# Notebook: an antibody Fv against an ABM domain-containing protein

The target was an ABM domain-containing protein from Dacrymycetaceae, possibly one domain of a longer chain. The binder was an antibody Fv, a paired VH and VL.

Target sequence: MASNPSEIKGTSIHLIAQMTAKPGQAEAILKHLKNVQVNAHSDNEPGCNRYDVVRYEDHFAVIENYSTQGDVDIHMASEQFKAFAAEVESLTVPGTFILKFFGET

Starting design: VH: EVQLVESGGGLVQPGGSLRLSCAASGFYMQIHPMSWVRQAPGKGLEWVSLIRPTESPTYADSVKGRFIISRDNSKNTLYLQMNSLRAEDTAVYYCARTGMSDALDVWGQGTTVTVSS VL: DIQLTQSPSFLSASVGDRVTITCRASQGIGSYLAWYQQKPGKAPKLLIYGASKLESGVPSRFSGSGSGTEFKLTISSLQPEDFATYYCQQTKKSSPSTFGQGTRLEIK

This is the structural model for those sequences.
């Protein structure tokens, strides 16, 4: 897996984000991820091809695909993502917020 | 607690080089755009550079070709490599996190760079 | 590049006064305008983002308004701790970021 999106060259970028909610914080995470998803599925992010929020108990994953590196930057510059990004460390169990980047085969 | 701490400032001769560091704590730097902003003695703020999560940089015209912004996400640390330094680069250098509406919502305390013969 | 011009460059006012600082952009920037406060020897502090949105922890006496090319920062009732220099910044994504020249506010 790649640690940074810049390592993926010549293909679309697949991203798997994972996190575990602190006790009592799962609904706050879900609210953020749904807000991010709504924007990712909109005309604001034409290069976001997938944004699927999945969950088991306090464990969340987001399965994502972007056409280009620029589309990842557009996604992470959205107001909804920035609002989430500012709270990630306070809402998640330390060490459990992980981003994994993959190229298309 | 969210913090940014700059280091690496000092006295350097014109034409010299210096690397600034900015250590982040309390947030994951990887998912935020990060900026360098400088302030010359007695002067206003001047934006210097931005790096995005894909590590795509942008620069002020005054530093293009001389300064290189980078980061190491495994160390949660931002860098500014400053080459071919000039007297007019003398300033306090701040690192800052880009937040809502692309405003700079977290700032470090600054590190001082003095370029003098 | 987008030029920002602040007015006035220097302002002296009394505790309790209403103060307005203007920032004008050389071209339209929508609402991509931030306001910062900087006290002597300190880093700048974000007050307002998106032209009119108050940053968390900033006193409600601070407010921002405007869009396009003309923006204002208002302090509704000046307090002694508001002695500082104020900067506007344009954050429009298609342009290099720029700051206004600053407005120094002194309390009488």
């Amino acid at each position: 897996m790649a640690s940074n999106p810049s390592e993926i060259k010549g293909t679309s970028i697949h991203l798997i984000a994972q996190m575990t909610a602190k006790p009592g914080q799962a609904e706050a995470i879900l609210k953020h991820l749904k807000n991010v998803q709504v924007n990712a599925h909109s005309d604001n992010e034409p290069g976001c091809n997938r944004y699927d929020v999945v969950r088991y108990e306090d464990h969340f994953a987001v399965i994502e695909n972007y056409s280009t590196q620029g589309d990842v930057d557009i996604h992470m510059a959205s107001e909804q993502f920035k609002a989430f990004a500012a709270e990630v460390e306070s809402l998640t169990v330390p060490g459990t917020f992980i981003l994994k980047f993959f190229g298309e085969t | 607690e969210v913090q940014l701490v700059e280091s690496g400032g000092g006295l350097v001769q014109p034409g010299g080089s210096l690397r600034l560091s900015c250590a982040a704590s309390g947030f994951y730097m990887q998912i935020h755009p990060m900026s360098w902003v400088r302030q010359a003695p007695g002067k206003g703020l001047e934006w210097v550079s931005l790096i995005r999560p894909t590590e795509s940089p942008t620069y002020a015209d005054s530093v293009k070709g001389r300064f290189i912004i980078s980061r190491d996400n495994s160390k949660n640390t931002l860098y500014l490599q400053m080459n071919s330094l000039r007297a007019e680069d003398t300033a306090v250098y701040y690192c800052a996190r880009t937040g809502m509406s692309d405003a700079l919502d977290v700032w470090g305390q600054g590190t001082t760079v003095t370029v003098s013969s | 590049d987008i030029q920002l011009t602040q007015s006035p460059s220097f302002l002296s006012a009394s505790v309790g006064d209403r103060v307005t600082i203007t920032c004008r952009a050389s071209q339209g920037i929508g609402s991509y305008l931030a306001w910062y406060q900087q006290k002597p020897g300190k880093a700048p502090k974000l007050l307002i983002y998106g032209a009119s949105k108050l940053e968390s922890g900033v006193p409600s006496r601070f407010s921002g308004s405007g869009s396009g090319t003309e923006f204002k920062l208002t302090i509704s009732s000046l307090q002694p701790e508001d002695f500082a220099t104020y900067y506007c910044q344009q954050t429009k994504k298609s342009s290099p970021s720029t700051f206004g020249q600053g407005t120094r506010l002194e309390i009488k």

Every pose and every binding verdict below came out of structure prediction; nothing was measured. Antibody residues carry the prefix H: or L: and are numbered sequentially along each chain, not by an antibody scheme. Residues without a prefix belong to the target.

In its modelled pose, the starting design sat on the target's helices and the edge of a nearby strand and loop, and all its listed contacts came from the heavy chain. In CDR-H1, H:Tyr28 lay against Val88, Glu89 and Phe97, H:Ile31 against Phe81, Ala85 and Phe97, and H:His32 against Ala85. H:Gln30 hydrogen-bonded through its side chain to the backbone of Ser3. In CDR-H2, H:Arg52 formed a salt bridge with Asp73, H:Pro53 rested on Met76, H:Thr54 hydrogen-bonded to Asp73, and H:Glu55 hydrogen-bonded to Ser6. In CDR-H3, H:Gly99 used its backbone to reach Lys82, H:Met100 covered Glu79, Lys82 and Ala83, H:Ser101 hydrogen-bonded to Glu79, and H:Asp102 paired its charge with Lys82. This was the first baseline.

## 1. H:I31L

With H:I31L introduced, the predicted verdict for binding was improvement. Position 31 sits in CDR-H1, over an oily patch. Isoleucine had touched Phe81, Ala85 and Phe97; leucine kept all three and added Met76. The two side chains are equally oily and differ only in shape, so the extra neighbor probably accounts for the gain. H:Leu31 was carried forward into the baseline.

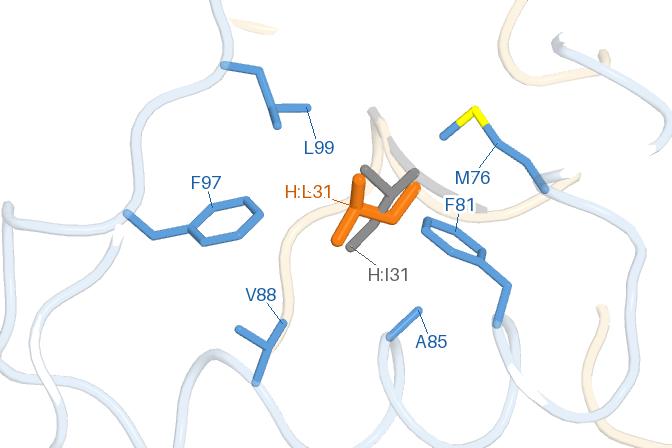
Close-up of H:I31L, with the old side chain in gray, the new one in orange and target residues Met76, Phe81, Ala85, Val88, Phe97 and Leu99 in blue. Throughout, dashed lines are the polar contacts of just the one model drawn; the description keeps to bonds found in a majority of the models.

## 2. H:Y28H/Q30V/L31I/S101G

The entry for H:Y28H/Q30V/L31I/S101G listed its predicted effect on binding as strongly unfavorable. H:His28 gained hydrogen bonds to Glu89 but no longer touched Val88. H:Val30 met Phe101 in place of the backbone of Ser3, and H:Ile31 kept the neighbors leucine had. H:Gly101 kept its backbone bond to Glu79 but not the side-chain one. Valine's side chain cannot hydrogen-bond, so the missing link to Ser3 may have contributed, though four mutations together leave the blame unassigned. The baseline stayed.

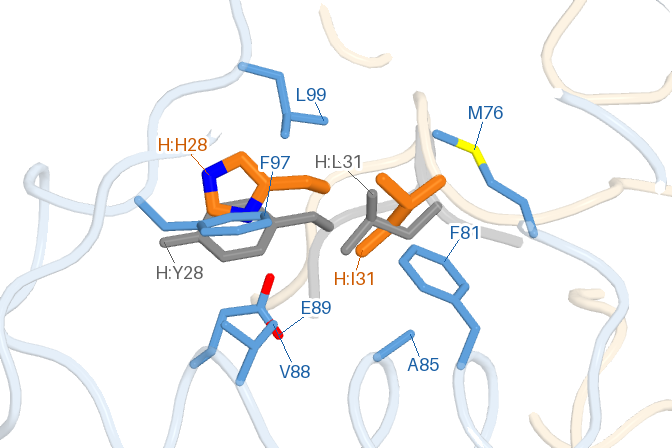
Close-up of H:L31I and H:Y28H, with target residues Met76, Phe81, Ala85, Val88, Glu89, Phe97 and Leu99.

## 3. H:P53S/G99D

The model said that H:P53S/G99D greatly weakened the interface with the target. H:Ser53, in CDR-H2, still rested on Met76. In CDR-H3, H:Gly99 had bonded to Lys82 through its backbone, and H:Asp99 made no lasting contact at all. H:Leu31 also came away from Met76, and H:Thr54 lost its backbone bond to Asp73. An acid near Lys82 might look attractive on charge alone, but no pairing appeared. The loss of contacts in all three loops fits the poor prediction, without showing which mutation caused it. The baseline stayed.

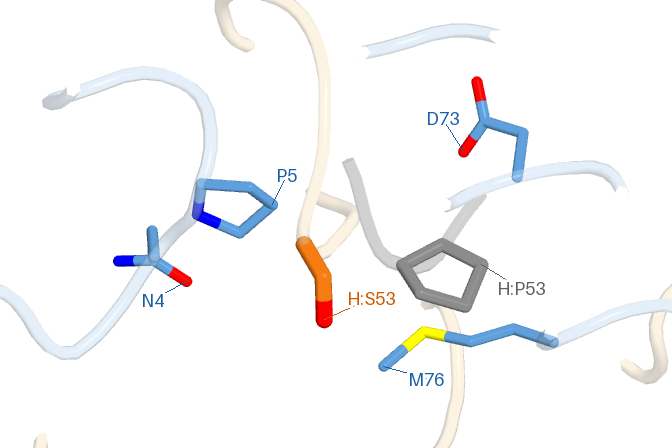
Close-up of H:P53S, with target residues Asn4, Pro5, Asp73 and Met76.

## 4. H:Y28F/L31F/S56D/D102Y

With H:Y28F/L31F/S56D/D102Y introduced, the predicted verdict for binding was severe impairment. The model could not settle on a reliable placement, so there were no new contacts to read. In the baseline, H:Tyr28 and H:Leu31 covered the oily patch around Phe97, H:Ser56 touched nothing on the target, and H:Asp102 was paired with Lys82. Tyrosine carries no negative charge, so H:D102Y would have removed that pairing, a likely part of the loss. The other three cannot be judged separately. The baseline stayed.

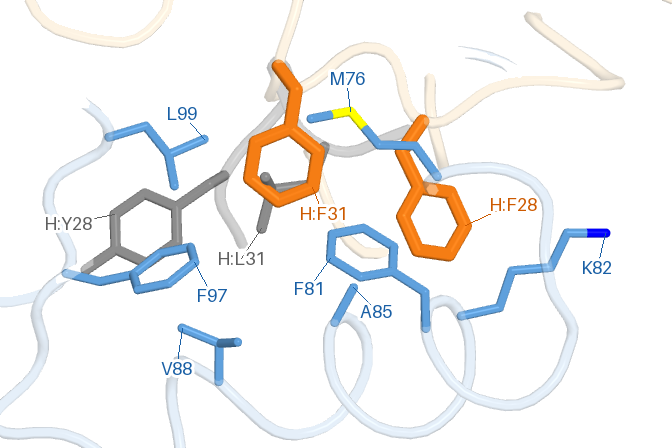
Close-up of H:L31F and H:Y28F, with target residues Met76, Phe81, Lys82, Ala85, Val88, Phe97 and Leu99.

## 5. H:L31Y/T54H

The entry for H:L31Y/T54H listed its predicted effect on binding as strongly unfavorable. Again the modelled complex had no trustworthy pose. H:Leu31 had been in contact with Met76, Phe81, Ala85 and Phe97, while H:Thr54 had touched Pro5, Gln69, Val72 and Asp73 and hydrogen-bonded to Asp73. Both replacements are bulkier, and tyrosine brings a polar group to an oily patch. Poor fit is a reasonable inference, but the pair was never separated. The baseline stayed.

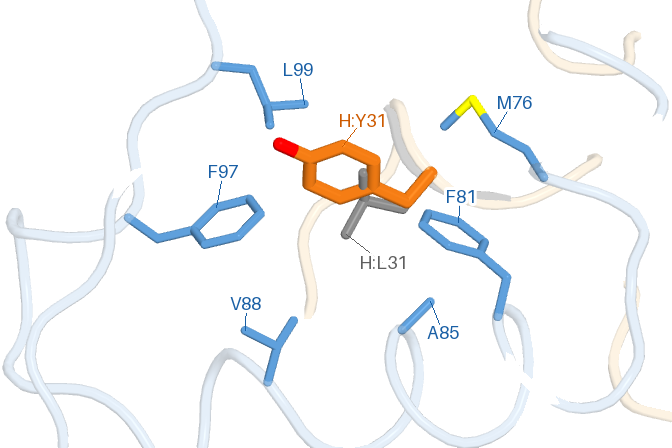
Close-up of H:L31Y laid onto the earlier design's pose, with target residues Met76, Phe81, Ala85, Val88, Phe97 and Leu99.

## 6. H:Q30Y/S56N/R97Y/D102E

The model said that H:Q30Y/S56N/R97Y/D102E greatly weakened the interface with the target, and it offered no dependable pose. Before the change, H:Gln30 bonded to the backbone of Ser3, H:Arg97 only grazed Ala86, H:Ser56 was clear of the target, and H:Asp102 paired with Lys82. H:D102E preserved the negative charge, so losing that charge cannot explain this result. With no reliable contacts to compare, the cause remained open. The baseline stayed.

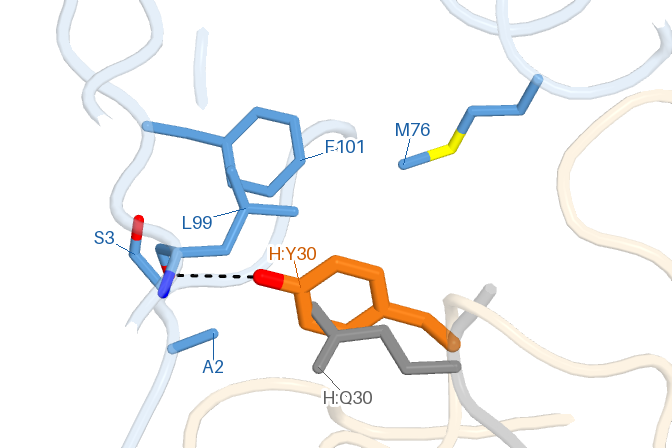
Close-up of H:Q30Y, with target residues Ala2, Ser3, Met76, Leu99 and Phe101.

## 7. H:Y28R/R52D

With H:Y28R/R52D introduced, the predicted verdict for binding was impairment. H:Arg28 kept hold of Phe97, adding a side-chain hydrogen bond to its backbone, but gave up Val88 and Glu89. At position 52 in CDR-H2, arginine had formed a salt bridge with Asp73; aspartate put a second negative charge beside it. Repulsion there probably contributed, although H:Y28R may have added its own cost. The baseline stayed.

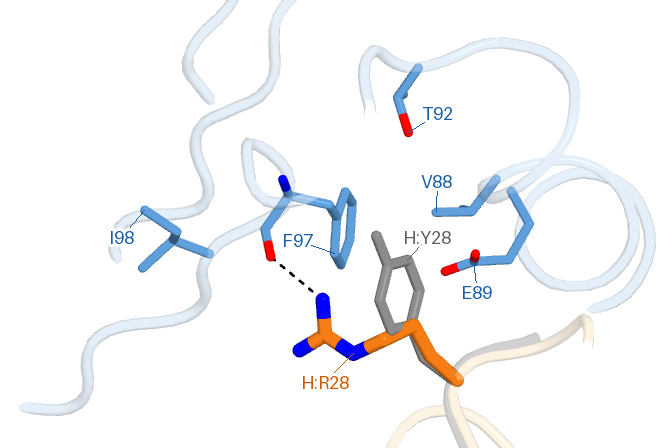
Close-up of H:Y28R, with target residues Val88, Glu89, Thr92, Phe97 and Ile98.

## 8. H:Y28F/S56K/M100Q/S101G

The entry for H:Y28F/S56K/M100Q/S101G listed its predicted effect on binding as favorable. H:Phe28 kept tyrosine's contacts with Val88, Glu89 and Phe97, as expected of a similar aromatic ring. H:Lys56 remained free of the target. H:Gln100 touched Glu79, Lys82 and Ala83 more lightly than methionine had, and H:Gly101 kept only its backbone bond to Glu79. H:Leu31 also let go of Met76. On paper contacts were lost, so they do not explain the gain, and no single mutation can claim it. All four were carried forward into the baseline, alongside H:Leu31.

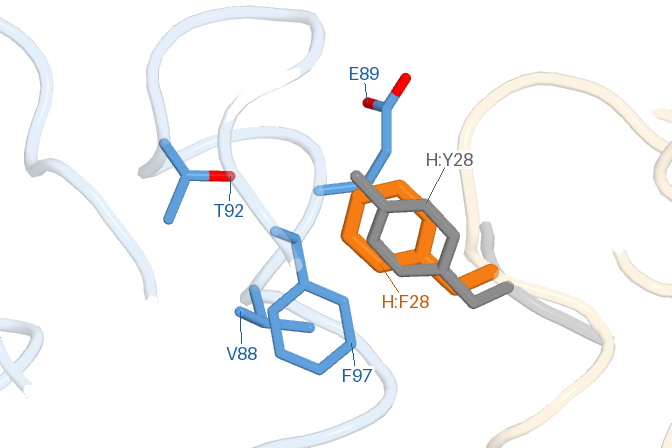
Close-up of H:Y28F, with target residues Val88, Glu89, Thr92 and Phe97.

## 9. H:Q30L/H32L

The model said that H:Q30L/H32L greatly weakened the interface with the target. In the new baseline, H:Gln30 lay against Leu99, while H:His32 touched Ala85 and its side chain hydrogen-bonded to that residue's backbone. Neither leucine held a lasting contact, the whole pose shifted, and H:Gly99 lost its backbone bond to Lys82. Leucine's side chain cannot form hydrogen bonds, so losing the histidine's link probably mattered; the share owed to each mutation is unknown. The baseline stayed.

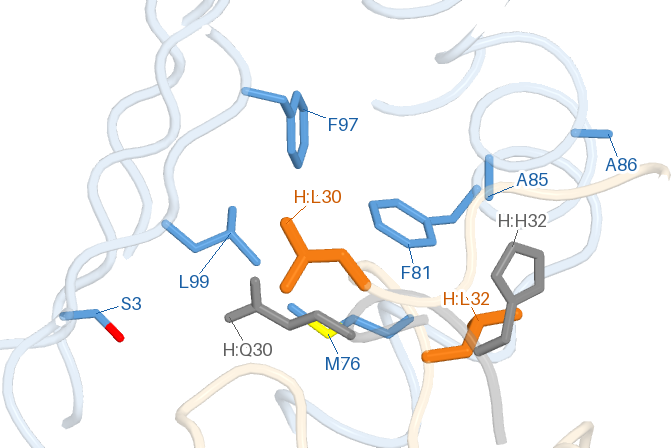
Close-up of H:Q30L and H:H32L, with target residues Ser3, Met76, Phe81, Ala85, Ala86, Phe97 and Leu99.

## 10. H:Q100G

With H:Q100G introduced, the predicted verdict for binding was no real change. H:Gln100, near the tip of CDR-H3, had only light contact with Glu79, Lys82 and Ala83; glycine still brushed the first two. Elsewhere, H:Lys56 gained a salt bridge with Asp73 and H:Gln30 left Leu99. The side chain at position 100 had little contact to lose, which probably explains the flat result. The baseline kept H:Gln100.

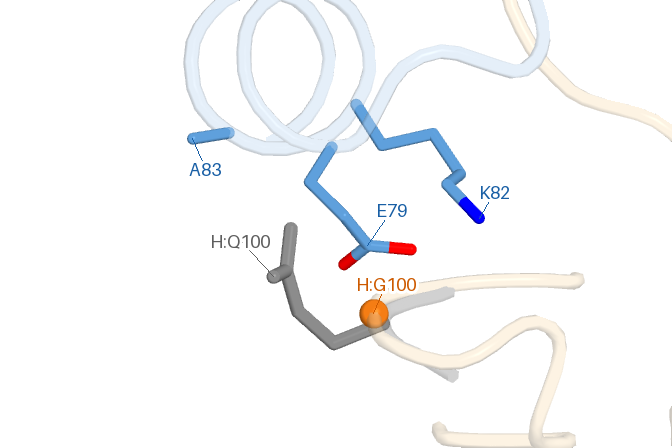
Close-up of H:Q100G, with target residues Glu79, Lys82 and Ala83.

## 11. H:F28L/P53V/T54I/R97Y

The entry for H:F28L/P53V/T54I/R97Y listed its predicted effect on binding as strongly unfavorable. No reliable pose emerged. The baseline had H:Phe28 against Val88, Glu89 and Phe97, H:Pro53 on Met76, H:Thr54 hydrogen-bonded to Asp73, and H:Arg97 just grazing Ala86. Isoleucine has no polar side-chain group to replace threonine's bond to Asp73, a plausible part of the loss. The remaining mutations cannot be cleared or blamed. The baseline stayed.

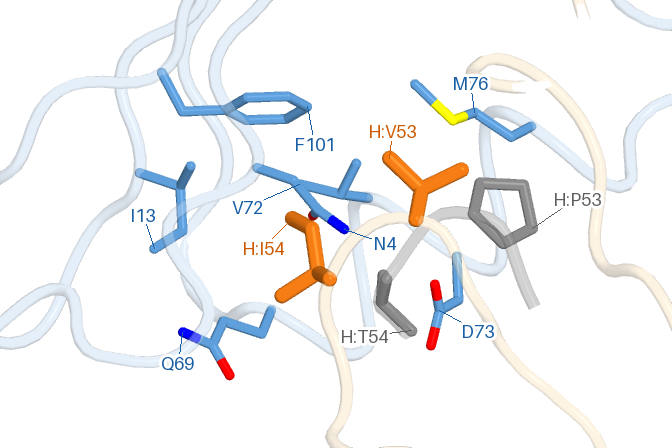
Close-up of H:T54I and H:P53V, with target residues Asn4, Ile13, Gln69, Val72, Asp73, Met76 and Phe101.

## 12. H:F28Y/L31I/H32F/Q100M

The model said that H:F28Y/L31I/H32F/Q100M greatly weakened the interface with the target. Three of these mutations restored residues of the starting design, and at those positions the neighbors were unchanged: Val88, Glu89 and Phe97 for H:Tyr28, Phe81, Ala85 and Phe97 for H:Ile31, and light contact with Glu79, Lys82 and Ala83 for H:Met100. H:Phe32 still touched Ala85 but lost histidine's hydrogen bond to its backbone, which a phenylalanine side chain cannot make. That is the one visible loss, and it may not account for so large a drop. The baseline stayed.

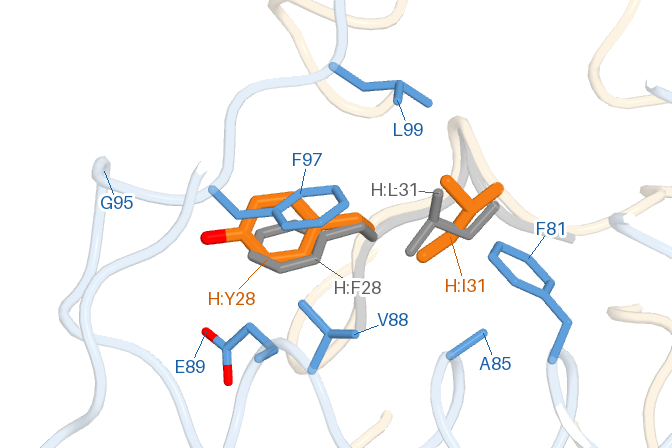
Close-up of H:L31I and H:F28Y, with target residues Phe81, Ala85, Val88, Glu89, Gly95, Phe97 and Leu99.

## 13. H:P53L/G99Y

With H:P53L/G99Y introduced, the predicted verdict for binding was severe impairment. H:Leu53 held Met76 and added Pro5. H:Tyr99 touched Lys82 and Ala86 but gave up glycine's backbone bond to Lys82. Meanwhile H:Glu55 left Asn4 and came close to Asp73. Those two negative charges should repel, one possible cost. More side-chain contact at both mutated positions did not bring a better prediction. The baseline stayed.

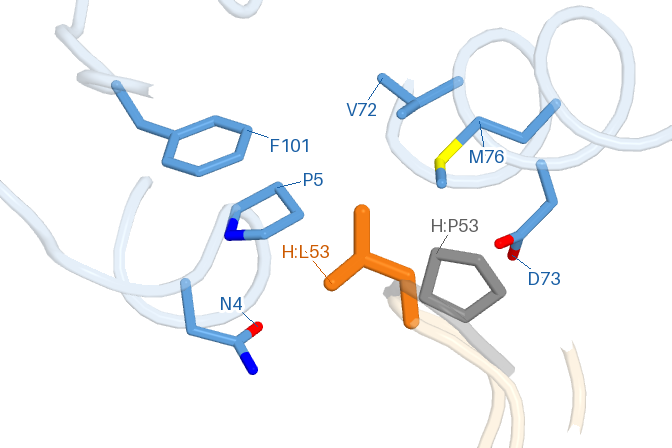
Close-up of H:P53L, with target residues Asn4, Pro5, Val72, Asp73, Met76 and Phe101.

## 14. H:G101R

The entry for H:G101R listed its predicted effect on binding as unfavorable. H:Arg101 kept the backbone bond to Glu79 and added a salt bridge with the same residue, as opposite charges should. H:Gln30, however, moved off Leu99. That same loss accompanied the neutral H:Q100G, so it is a weak explanation, and the contacts do not show why a new salt bridge came with a poorer verdict. The baseline stayed.

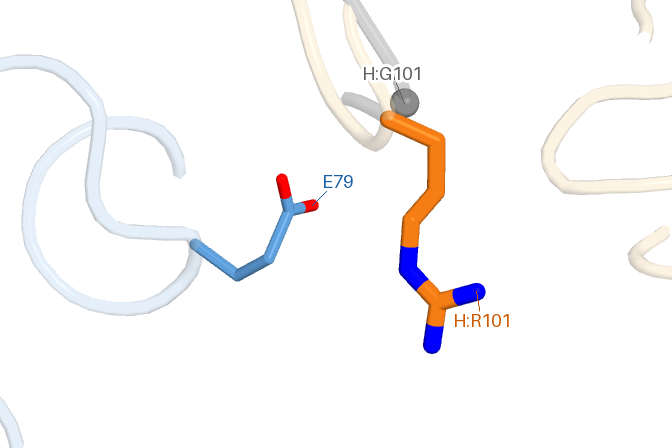
Close-up of H:G101R, with target residue Glu79.

## 15. H:F27H

The model said that H:F27H weakened the interface with the target. Position 27 opens CDR-H1, and both phenylalanine and histidine met Glu89 only in passing. The listed difference was again H:Gln30 leaving Leu99. Histidine is smaller and more polar than phenylalanine, so the cost may lie in how the loop is supported, but the contacts do not establish that. The baseline stayed.

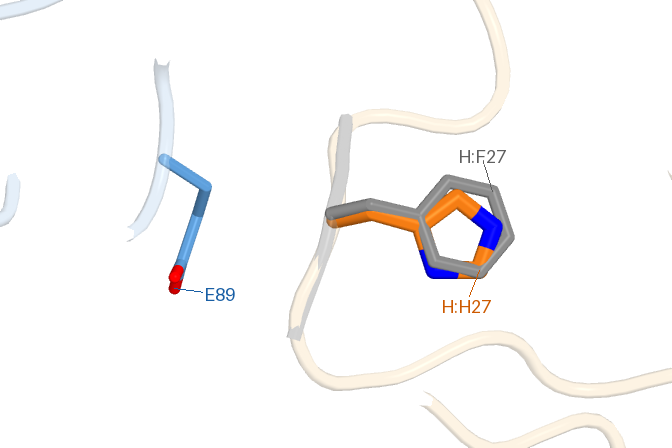
Close-up of H:F27H, with target residue Glu89.

## 16. H:G101Y

With H:G101Y introduced, the predicted verdict for binding was severe impairment. H:Tyr101 retained the backbone bond to Glu79, yet its side chain added no listed contact. H:Gly99 lost its backbone bond to Lys82, and H:Gln30 lost Leu99. Tyrosine is far larger than glycine, and its bulk probably disturbed the neighboring part of CDR-H3. The baseline stayed.

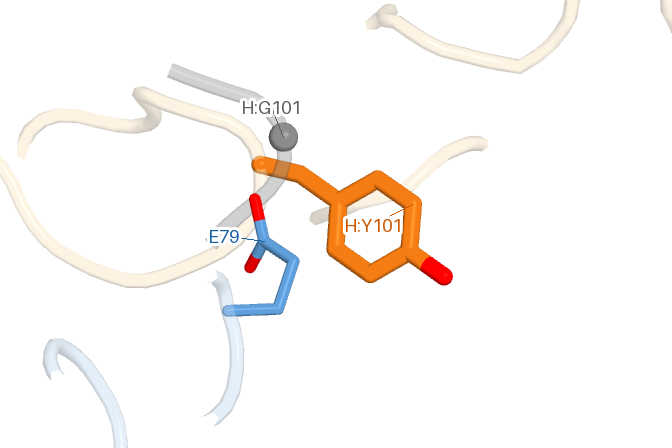
Close-up of H:G101Y, with target residue Glu79.

## 17. H:P33A/T58H

The entry for H:P33A/T58H listed its predicted effect on binding as favorable. Neither position touched the target before or after. The changes appeared in CDR-H2 instead: H:Thr54 regained a backbone hydrogen bond to Asp73, and H:Glu55 gained a hydrogen bond to Asn4. An indirect effect through the loops is the likely reading, with credit unassigned between the two. Both were carried forward into the baseline.

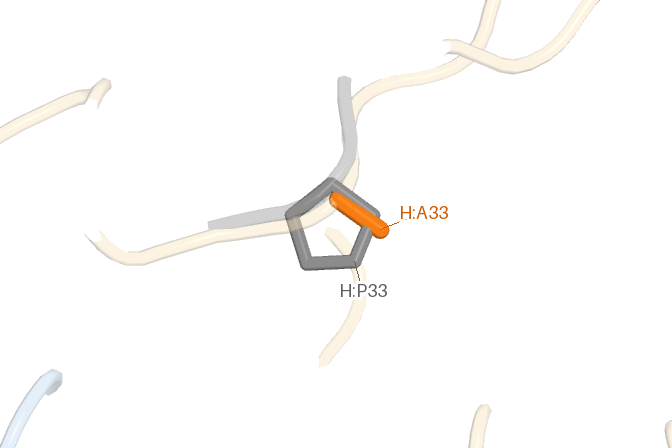
Close-up of H:P33A, with no target residue close enough to be drawn.

## The overall best

The last baseline was the best design overall, predicted to be far better than the start. It carried H:Y28F/I31L/P33A/S56K/T58H/M100Q/S101G.

Final design: VH: EVQLVESGGGLVQPGGSLRLSCAASGFFMQLHAMSWVRQAPGKGLEWVSLIRPTEKPHYADSVKGRFIISRDNSKNTLYLQMNSLRAEDTAVYYCARTGQGDALDVWGQGTTVTVSS VL: DIQLTQSPSFLSASVGDRVTITCRASQGIGSYLAWYQQKPGKAPKLLIYGASKLESGVPSRFSGSGSGTEFKLTISSLQPEDFATYYCQQTKKSSPSTFGQGTRLEIK

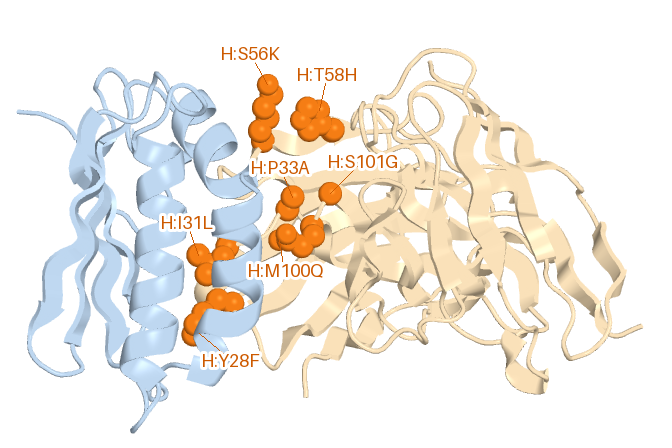
The whole final complex, with the target in pale blue, the binder in pale orange and the side chains that differ from the start as orange spheres.

## What this target wants from a binder

The predictions favored a heavy chain that covers the oily patch with CDR-H1 and meets the charged helix residues with CDR-H2 and CDR-H3. For Met76, Phe81, Ala85 and Phe97, leucine at H:31 was the clearest choice: it beat isoleucine on its own, while phenylalanine and tyrosine appeared only in failed combinations. An aromatic residue suited H:28, beside Val88 and Phe97. Phenylalanine was in the best design, but its edge over tyrosine was never isolated.

Polar side chains served at the edges of that patch. Glutamine at H:30 and histidine at H:32 reached backbone groups of Ser3 and Ala85, and every combination replacing either was predicted to be far worse. Phenylalanine at H:27 was favored over histidine in a direct test.

In CDR-H2, the predictions favored keeping arginine at H:52 near Asp73, proline at H:53 on Met76, and threonine at H:54 for its hydrogen bonds to Asp73. Alternatives fared worse, though always alongside other mutations. An acid at H:52 is best avoided, since Asp73 is already negative.

In CDR-H3, small residues looked important. Glycine at H:101 outperformed arginine and tyrosine in single tests, and glycine at H:99 was lost only in poor combinations. Aspartate at H:102 suited Lys82; even glutamate came with a failed pose, though in mixed company. Position H:100 was tolerant, with glutamine and glycine about equal.

Two cautions follow. An added contact, even a salt bridge, did not guarantee a better prediction, and mutations away from the target, such as H:P33A/T58H, could accompany a gain.